Researcher: The target is bis(5'-nucleosyl)-tetraphosphatase [asymmetrical] from Decapoda.

Target sequence: MSGLQELRAAGLVIYRCVATEIQYLLMQASYADHHWTPPKGHVDPGESDLETALRETQEEAGLSRNDFTLIDSFKKELKYEVRGKPKTVIYWLAELNNGSKEVTLSEEHQEYRWLPLAEASSLAKFPEMISTLEESEEFIKKYKQK

Starting minibinder: RRRPRTRAEERRRRARRMGDYLDDRRRFLSEGEYERQLALLFRQLAAAGLYDEAMAEYEAMLQQ

Backbone model:
């Protein structure tokens, strides 16, 4: 990191509704211990956090802006340290417009799944990611009641 | 406004993203587990033809 000590990443919690069930997109990494996350990645120079989240979603999941509805009234910020340096990850929330739309993975992921909260939390494992999914579900339920 | 990445830029981004998975898990791993996972990551990147990019990212990380 060229002089800056803050690490920034951004991603998108993507859900779809199948009948009454809310399902979240998780993707399994092709590398390391093959764990599961939503699409996310580092903020590139000159990019906003939201631009990063949208770009990473297209690159990793093959979902373009026209494939989902961004719910920009929800934003979850995660802060923690990596090797003594602060890291910030920002997640926005989006609903897949067509629940049958297929995800197109890059070589960086080997599998994807649409999962309800309990199963998604089990695969995500990270407390901060579990909290993010839980807050997302709470928000979605209120949002859908209108 | 925003141009597509070059091949070199995309290769470097892939190497960095793979390291990011390991960094996010670092605080949950013992030192031995971290070292094993890092070695596995380098072997995987080498198999994908990205060893030079992975080494460059790792060396840049160490200079912080």

Every structure and effect here is predicted, and none is measured.

How does Y21I+R27E fare? Binder Tyr21 rests against target Ala29 and His35, while Arg27 forms a salt bridge with target Glu128.

Modeller: It is predicted to be deleterious, with no reliable binding mode. Glu27 may repel target Glu128, though the lost aromatic ring could also matter.

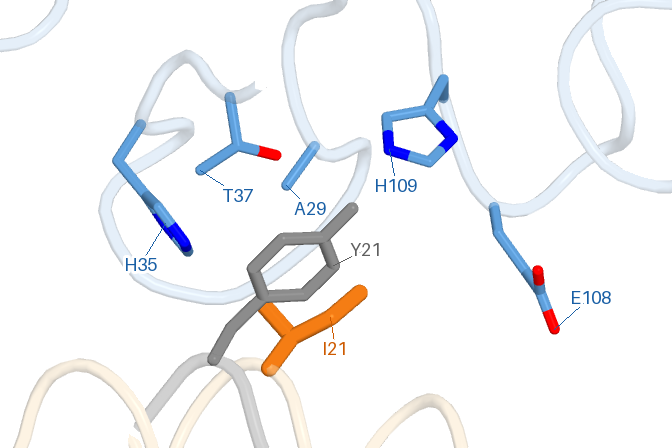
Y21I near target Ala29 and His35, with the old side chain gray, the new orange and target residues blue. Each close-up shows one of several predicted models, with close polar atoms joined by dashes; the text goes by what most predictions agree on, which may be fewer bonds.

Researcher: What about D20K+R25P+R27S+L40R? In order, the original residues contact target His42; Asp33, His35 and Phe126; Glu128; and Ala32.

Modeller: This mutant is predicted to be deleterious, and its placement is uncertain. Proline probably distorts the binder's first helix, and two salt-bridging arginines disappear.

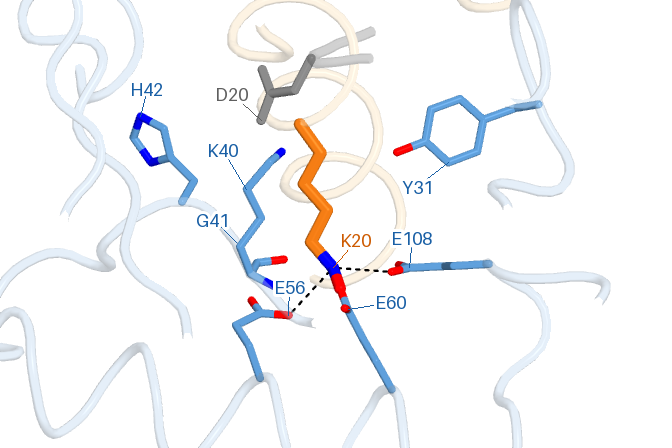
D20K near target Lys40 and His42.

Researcher: And R2K+D23H+D24T+F28Y? Arg2 touches target Arg55, the aspartates pair with target Arg83, Lys40 and Lys87, and Phe28 lies against target Phe126 and Pro127.

Modeller: The set is predicted to be deleterious, leaving no dependable pose. The target's basic patch plausibly needs those carboxylates.

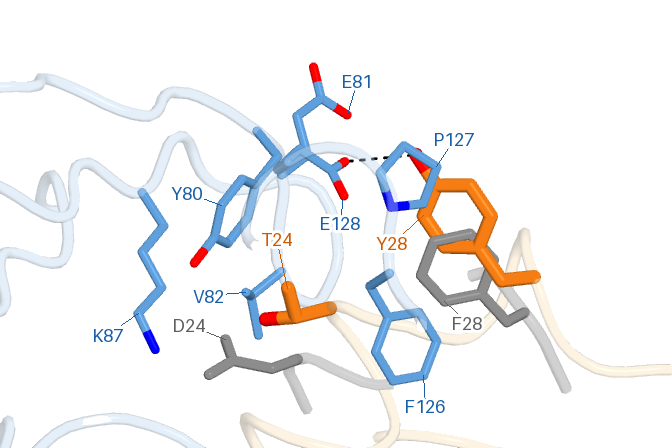
D24T+F28Y near target Tyr80, Lys87 and Phe126.

Researcher: In M18A+F28Y+A60E, Met18 touches target Tyr31, Phe28 meets target Phe126 and Pro127, and Ala60 has no lasting partner.

Modeller: This is predicted to be strongly beneficial and becomes the baseline. Ala18 and Tyr28 keep those contacts, and Glu60 grazes target Arg83. Binder Leu41 and Leu45 now reach target Tyr31, perhaps because the smaller alanine makes room for the second helix, but no change is isolated.

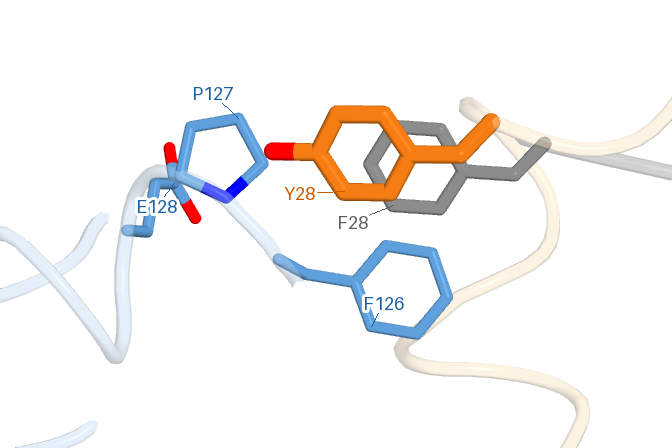
F28Y beside target Phe126, Pro127 and Glu128.

Researcher: What of R5N+Y28K+Q44V? Arg5 pairs with target Asp44 and Glu59, Tyr28 covers target Phe126 and Pro127, and Gln44 meets target Tyr31 and the Ala32 backbone.

Modeller: It is predicted to be strongly deleterious, without a trustworthy complex. Likely costs are the missing ring and valine's inability to make a side-chain hydrogen bond.

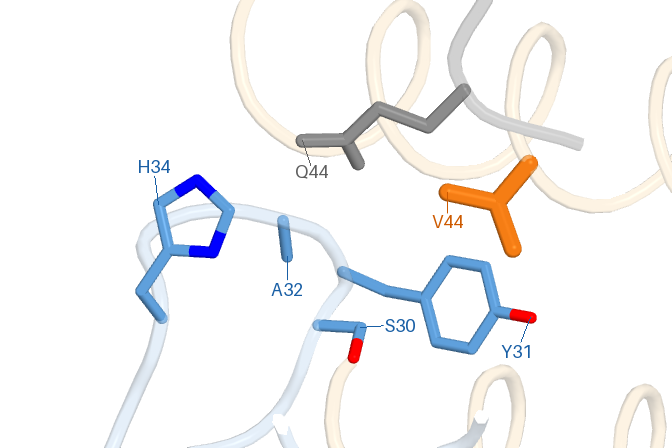
Q44V laid onto the baseline pose, near target Tyr31 and Ala32.

Researcher: And R17I+D24S? Arg17 bridges target Glu56, Glu59, Glu60 and Glu108, while Asp24 engages target Lys40, Lys87 and Tyr80.

Modeller: The pair is predicted to be strongly deleterious. Docking is unresolved, presumably because both an acidic and a basic patch lose their countercharge.

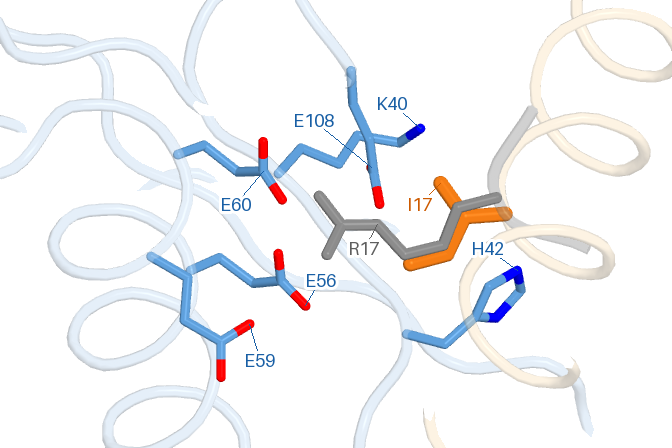
R17I laid onto the baseline pose, near target Glu56, Glu60 and Glu108.

Researcher: Consider R17K+Y21R+Q37N+Q64R. Arg17 faces those glutamates, Tyr21 touches target Ala29 and His109, Gln37 touches target Asp33, and Gln64 lacks a stable contact.

Modeller: Predicted to be beneficial, this becomes the baseline. Arg21 bridges target Glu60 and Glu108, a charge match that may explain the gain. Lys17 loses target Glu59, Asn37 hydrogen-bonds to the target's Asp33 backbone, and Arg64 touches target Arg83. Tyr28 also gains a hydrogen bond to target Glu128.

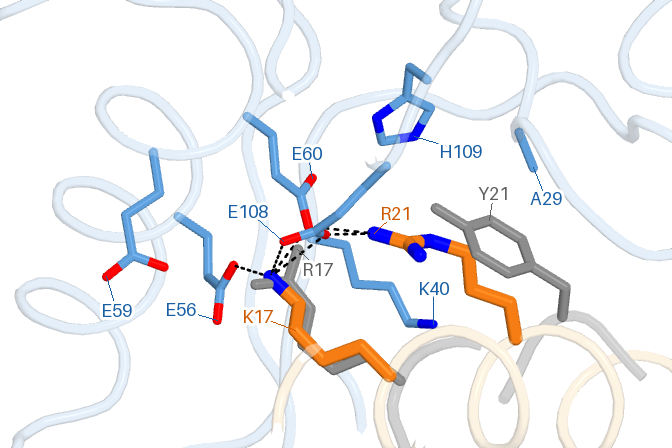
R17K+Y21R among target Glu56, Glu60 and Glu108.

Researcher: How about R13K+D24Y+R27W? Arg13 pairs with target Glu56 and Glu59, Asp24 with target Lys40 and Lys87, and Arg27 with target Glu128.

Modeller: The mutant is predicted to be strongly deleterious. Both new rings contact target Tyr80, but of those salt bridges only the one to Glu59 survives, and binder Asp23 loses target Arg83. Added bulk seems a poor substitute for paired charges.

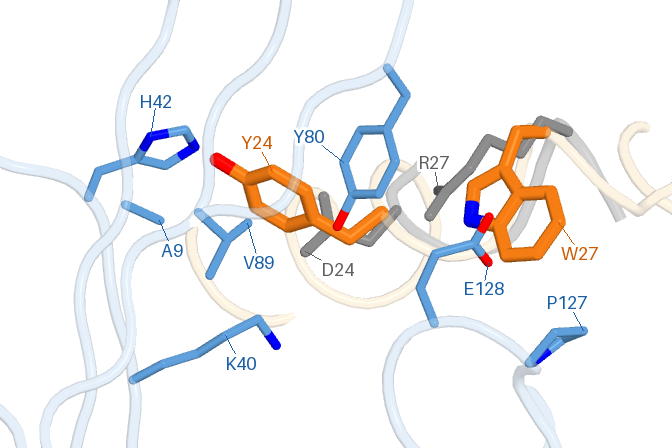
D24Y+R27W near target Lys40, Tyr80 and Glu128.

Researcher: And R26H+Y28V+L40G? Arg26 has no regular partner, Tyr28 contacts target Phe126, Pro127 and Glu128, and Leu40 touches target Ala32.

Modeller: That is predicted to be strongly deleterious, with no clear pose. The smaller side chains probably sacrifice packing, and glycine may loosen the second helix.

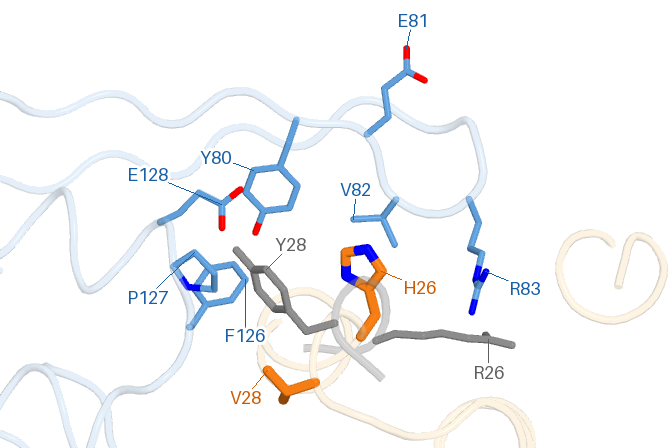
Y28V+R26H with target Arg83, Phe126 and Pro127.

Researcher: What about K17R+N37Q? Lys17 bridges target Glu56, Glu60 and Glu108, and Asn37 bonds to the target's Asp33 backbone.

Modeller: Restoring both starting residues is predicted to be beneficial and gives the new baseline. Gln37 hydrogen-bonds to target Asp33, and Arg17 regains target Glu59, which binder Arg5 loses. Arginine's broad charged group may span the acidic cluster better than lysine's. The earlier gain therefore appears to come from Y21R, Q64R or both.

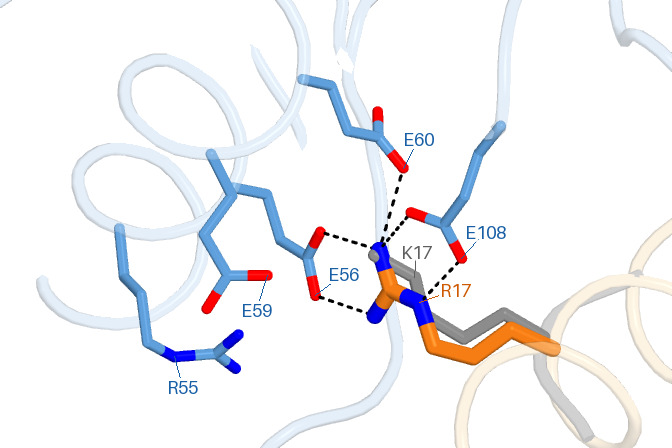
K17R among target Glu56, Glu59, Glu60 and Glu108.

Researcher: In R27E+R64N, Arg27 contacts target Tyr80 and Glu128, and Arg64 leans on target Arg83.

Modeller: Together they are predicted to be deleterious. Glu27 only brushes target Glu81, and Asn64 holds no contact. The lost salt bridge may outweigh gains elsewhere, including a hydrogen bond from binder Tyr34 to target Arg83.

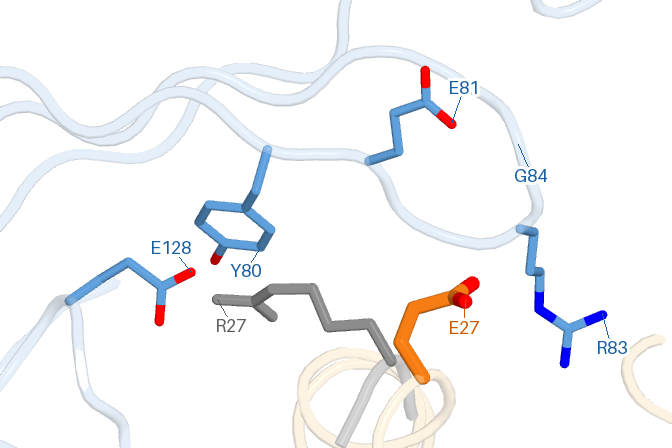
R27E near target Tyr80, Glu81 and Glu128.

Researcher: And R2K+R5A+L41V+Q44K? Both loop arginines pair with target Asp44. Leu41 and Gln44 touch target Tyr31, and Gln44 also bonds to target Ala32 and His34.

Modeller: This is predicted to be strongly deleterious. No convincing complex emerges, possibly because the fit around target Tyr31 is disturbed.

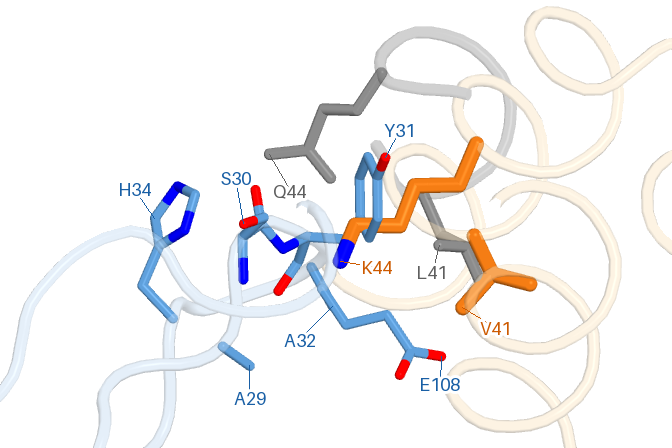
Q44K+L41V laid onto the baseline pose, near target Tyr31, Ala32 and His34.

Researcher: What of R25P+L40K+Q44N? Arg25 contacts target Asp33, His35 and Phe126, while Leu40 and Gln44 meet the target loop around Ala32.

Modeller: It is predicted to be strongly deleterious, and the binder cannot be placed reliably. Proline lacks the backbone NH a helix needs, and asparagine may fall short of the loop.

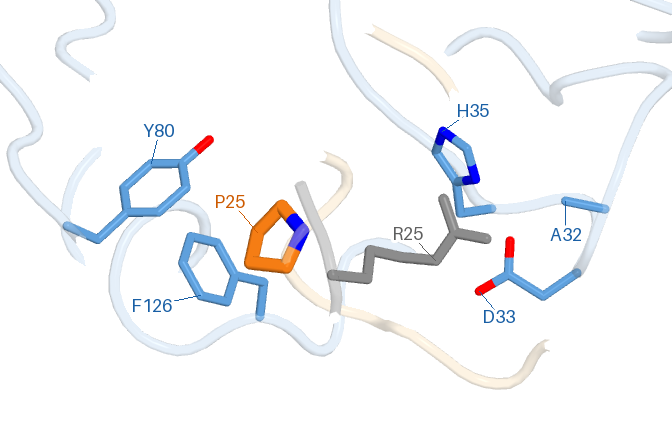
R25P near target Asp33, His35 and Phe126.

Researcher: Consider R13Q+R21M+R27L+R64Y. In order, these arginines contact target Glu59; Glu60 and Glu108; Tyr80 and Glu128; and Arg83.

Modeller: Replacing them is predicted to be strongly deleterious. The pose is doubtful, probably because uncharged side chains leave target glutamates without partners.

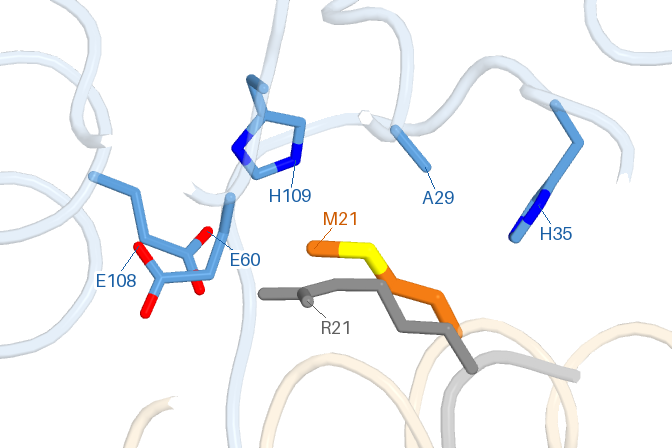
R21M near target Glu60 and Glu108.

Researcher: And R17E+L41A+L45H+M61Q? Arg17 sits in the target's glutamate cluster, both leucines touch target Tyr31, and Met61 touches target Arg83.

Modeller: The combination is predicted to be strongly deleterious, with no settled arrangement. Charge repulsion and reduced hydrophobic packing are both plausible causes.

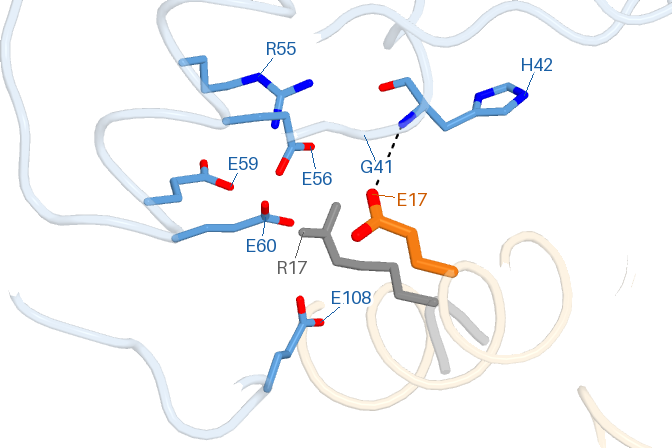
R17E among target Glu56, Glu59, Glu60 and Glu108.

Researcher: How does R14F+Y28F+R64Q fare? Arg14 pairs with target Glu107, Tyr28 bonds to target Glu128, and Arg64 touches target Arg83.

Modeller: It is predicted to be deleterious. Phe14 lies against target Tyr31, Glu107 and Glu108, Phe28 keeps the ring contacts, and Gln64 disengages. Losing the salt bridge and the hydroxyl's hydrogen bond may both contribute.

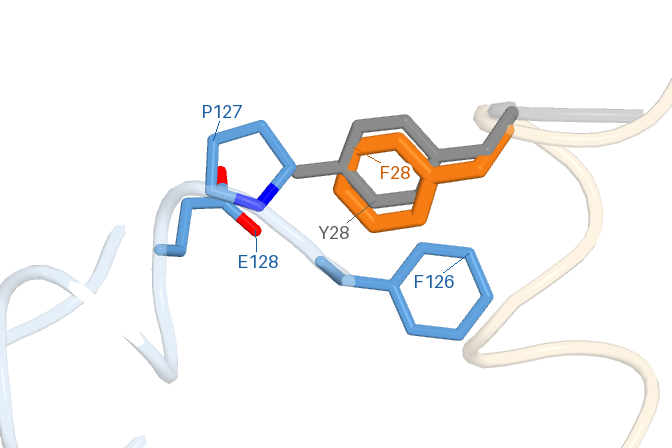
Y28F beside target Phe126, Pro127 and Glu128.

Researcher: What about R14H+Q44L? Arg14 contacts target Glu107 and Glu108, and Gln44 contacts target Tyr31, Ala32 and His34.

Modeller: This pair is predicted to be strongly deleterious. His14 stays against both glutamates without a salt bridge, Leu44 has no persistent contact, and binder Leu45 loses target Tyr31. Glutamine's hydrogen bonds may help seat the second helix.

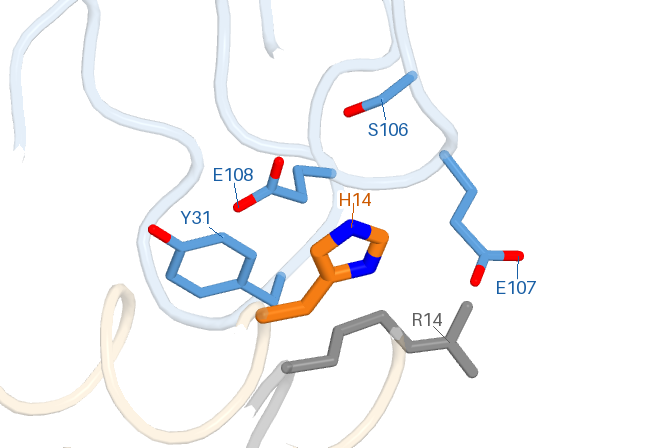
R14H beside target Glu107 and Glu108.

Researcher: And R25P+Y28P+Q37L+L45F? Arg25 and Gln37 engage target Asp33, Tyr28 covers target Phe126 and Pro127, and Leu45 touches target Tyr31.

Modeller: The mutant is predicted to be strongly deleterious and lacks a credible pose. Two prolines so close together probably break the first helix.

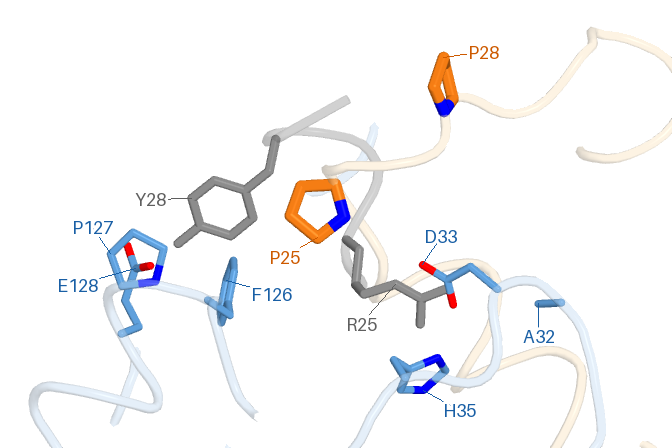
R25P+Y28P near target Asp33, Phe126 and Pro127.

Researcher: In D23T+R27L+Q37R, Asp23 pairs with target Arg83, Arg27 pairs with target Glu128, and Gln37 bonds to target Asp33.

Modeller: These changes are predicted to be strongly deleterious. The geometry is uncertain, but removing salt-bridge partners is a likely cost.

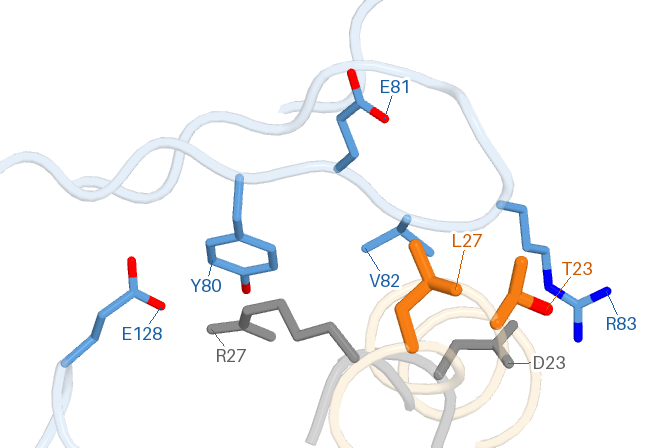
D23T+R27L laid onto the baseline pose, near target Arg83 and Glu128.

Researcher: Which design is best overall?

Modeller: The baseline left by K17R+N37Q is predicted to be far better than the start, with a confidently modelled interface. Its net changes are M18A+Y21R+F28Y+A60E+Q64R.

Its sequence is: RRRPRTRAEERRRRARRAGDRLDDRRRYLSEGEYERQLALLFRQLAAAGLYDEAMAEYEEMLQR

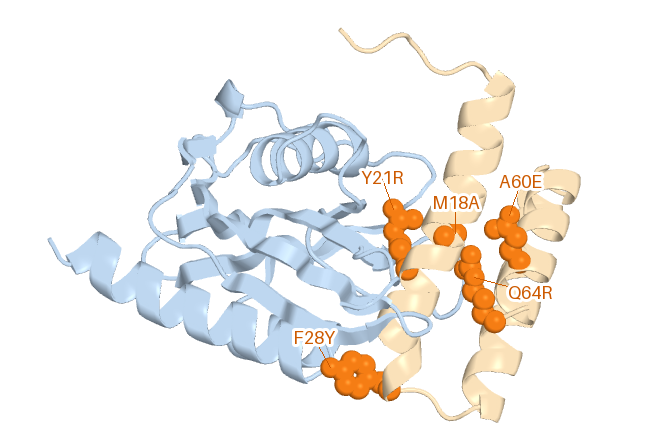
The final complex, with the target pale blue, the binder pale orange and side chains differing from the start as orange spheres.

Researcher: What does this target want from a binder?

Modeller: The predictions favor a first helix that matches the target's charges patch by patch. Binder arginines at 13, 14, 17 and 21 face target Glu56, Glu59, Glu60, Glu107 and Glu108, while those at 25 and 27 meet target Asp33 and Glu128. Binder Asp23 and Asp24 answer target Arg83, Lys40 and Lys87.

Around target Tyr31, they favor a small binder residue at 18, leucines at 40, 41 and 45, and hydrogen-bonding glutamines at 37 and 44. Binder Tyr28 offers a ring to target Phe126 and Pro127 and a hydrogen bond to target Glu128.

They disfavor prolines in the first helix, neutralizing or reversing its paired charges, removing the ring at 28, and replacing Gln44. Because every mutant combines changes, each single-position preference remains an inference.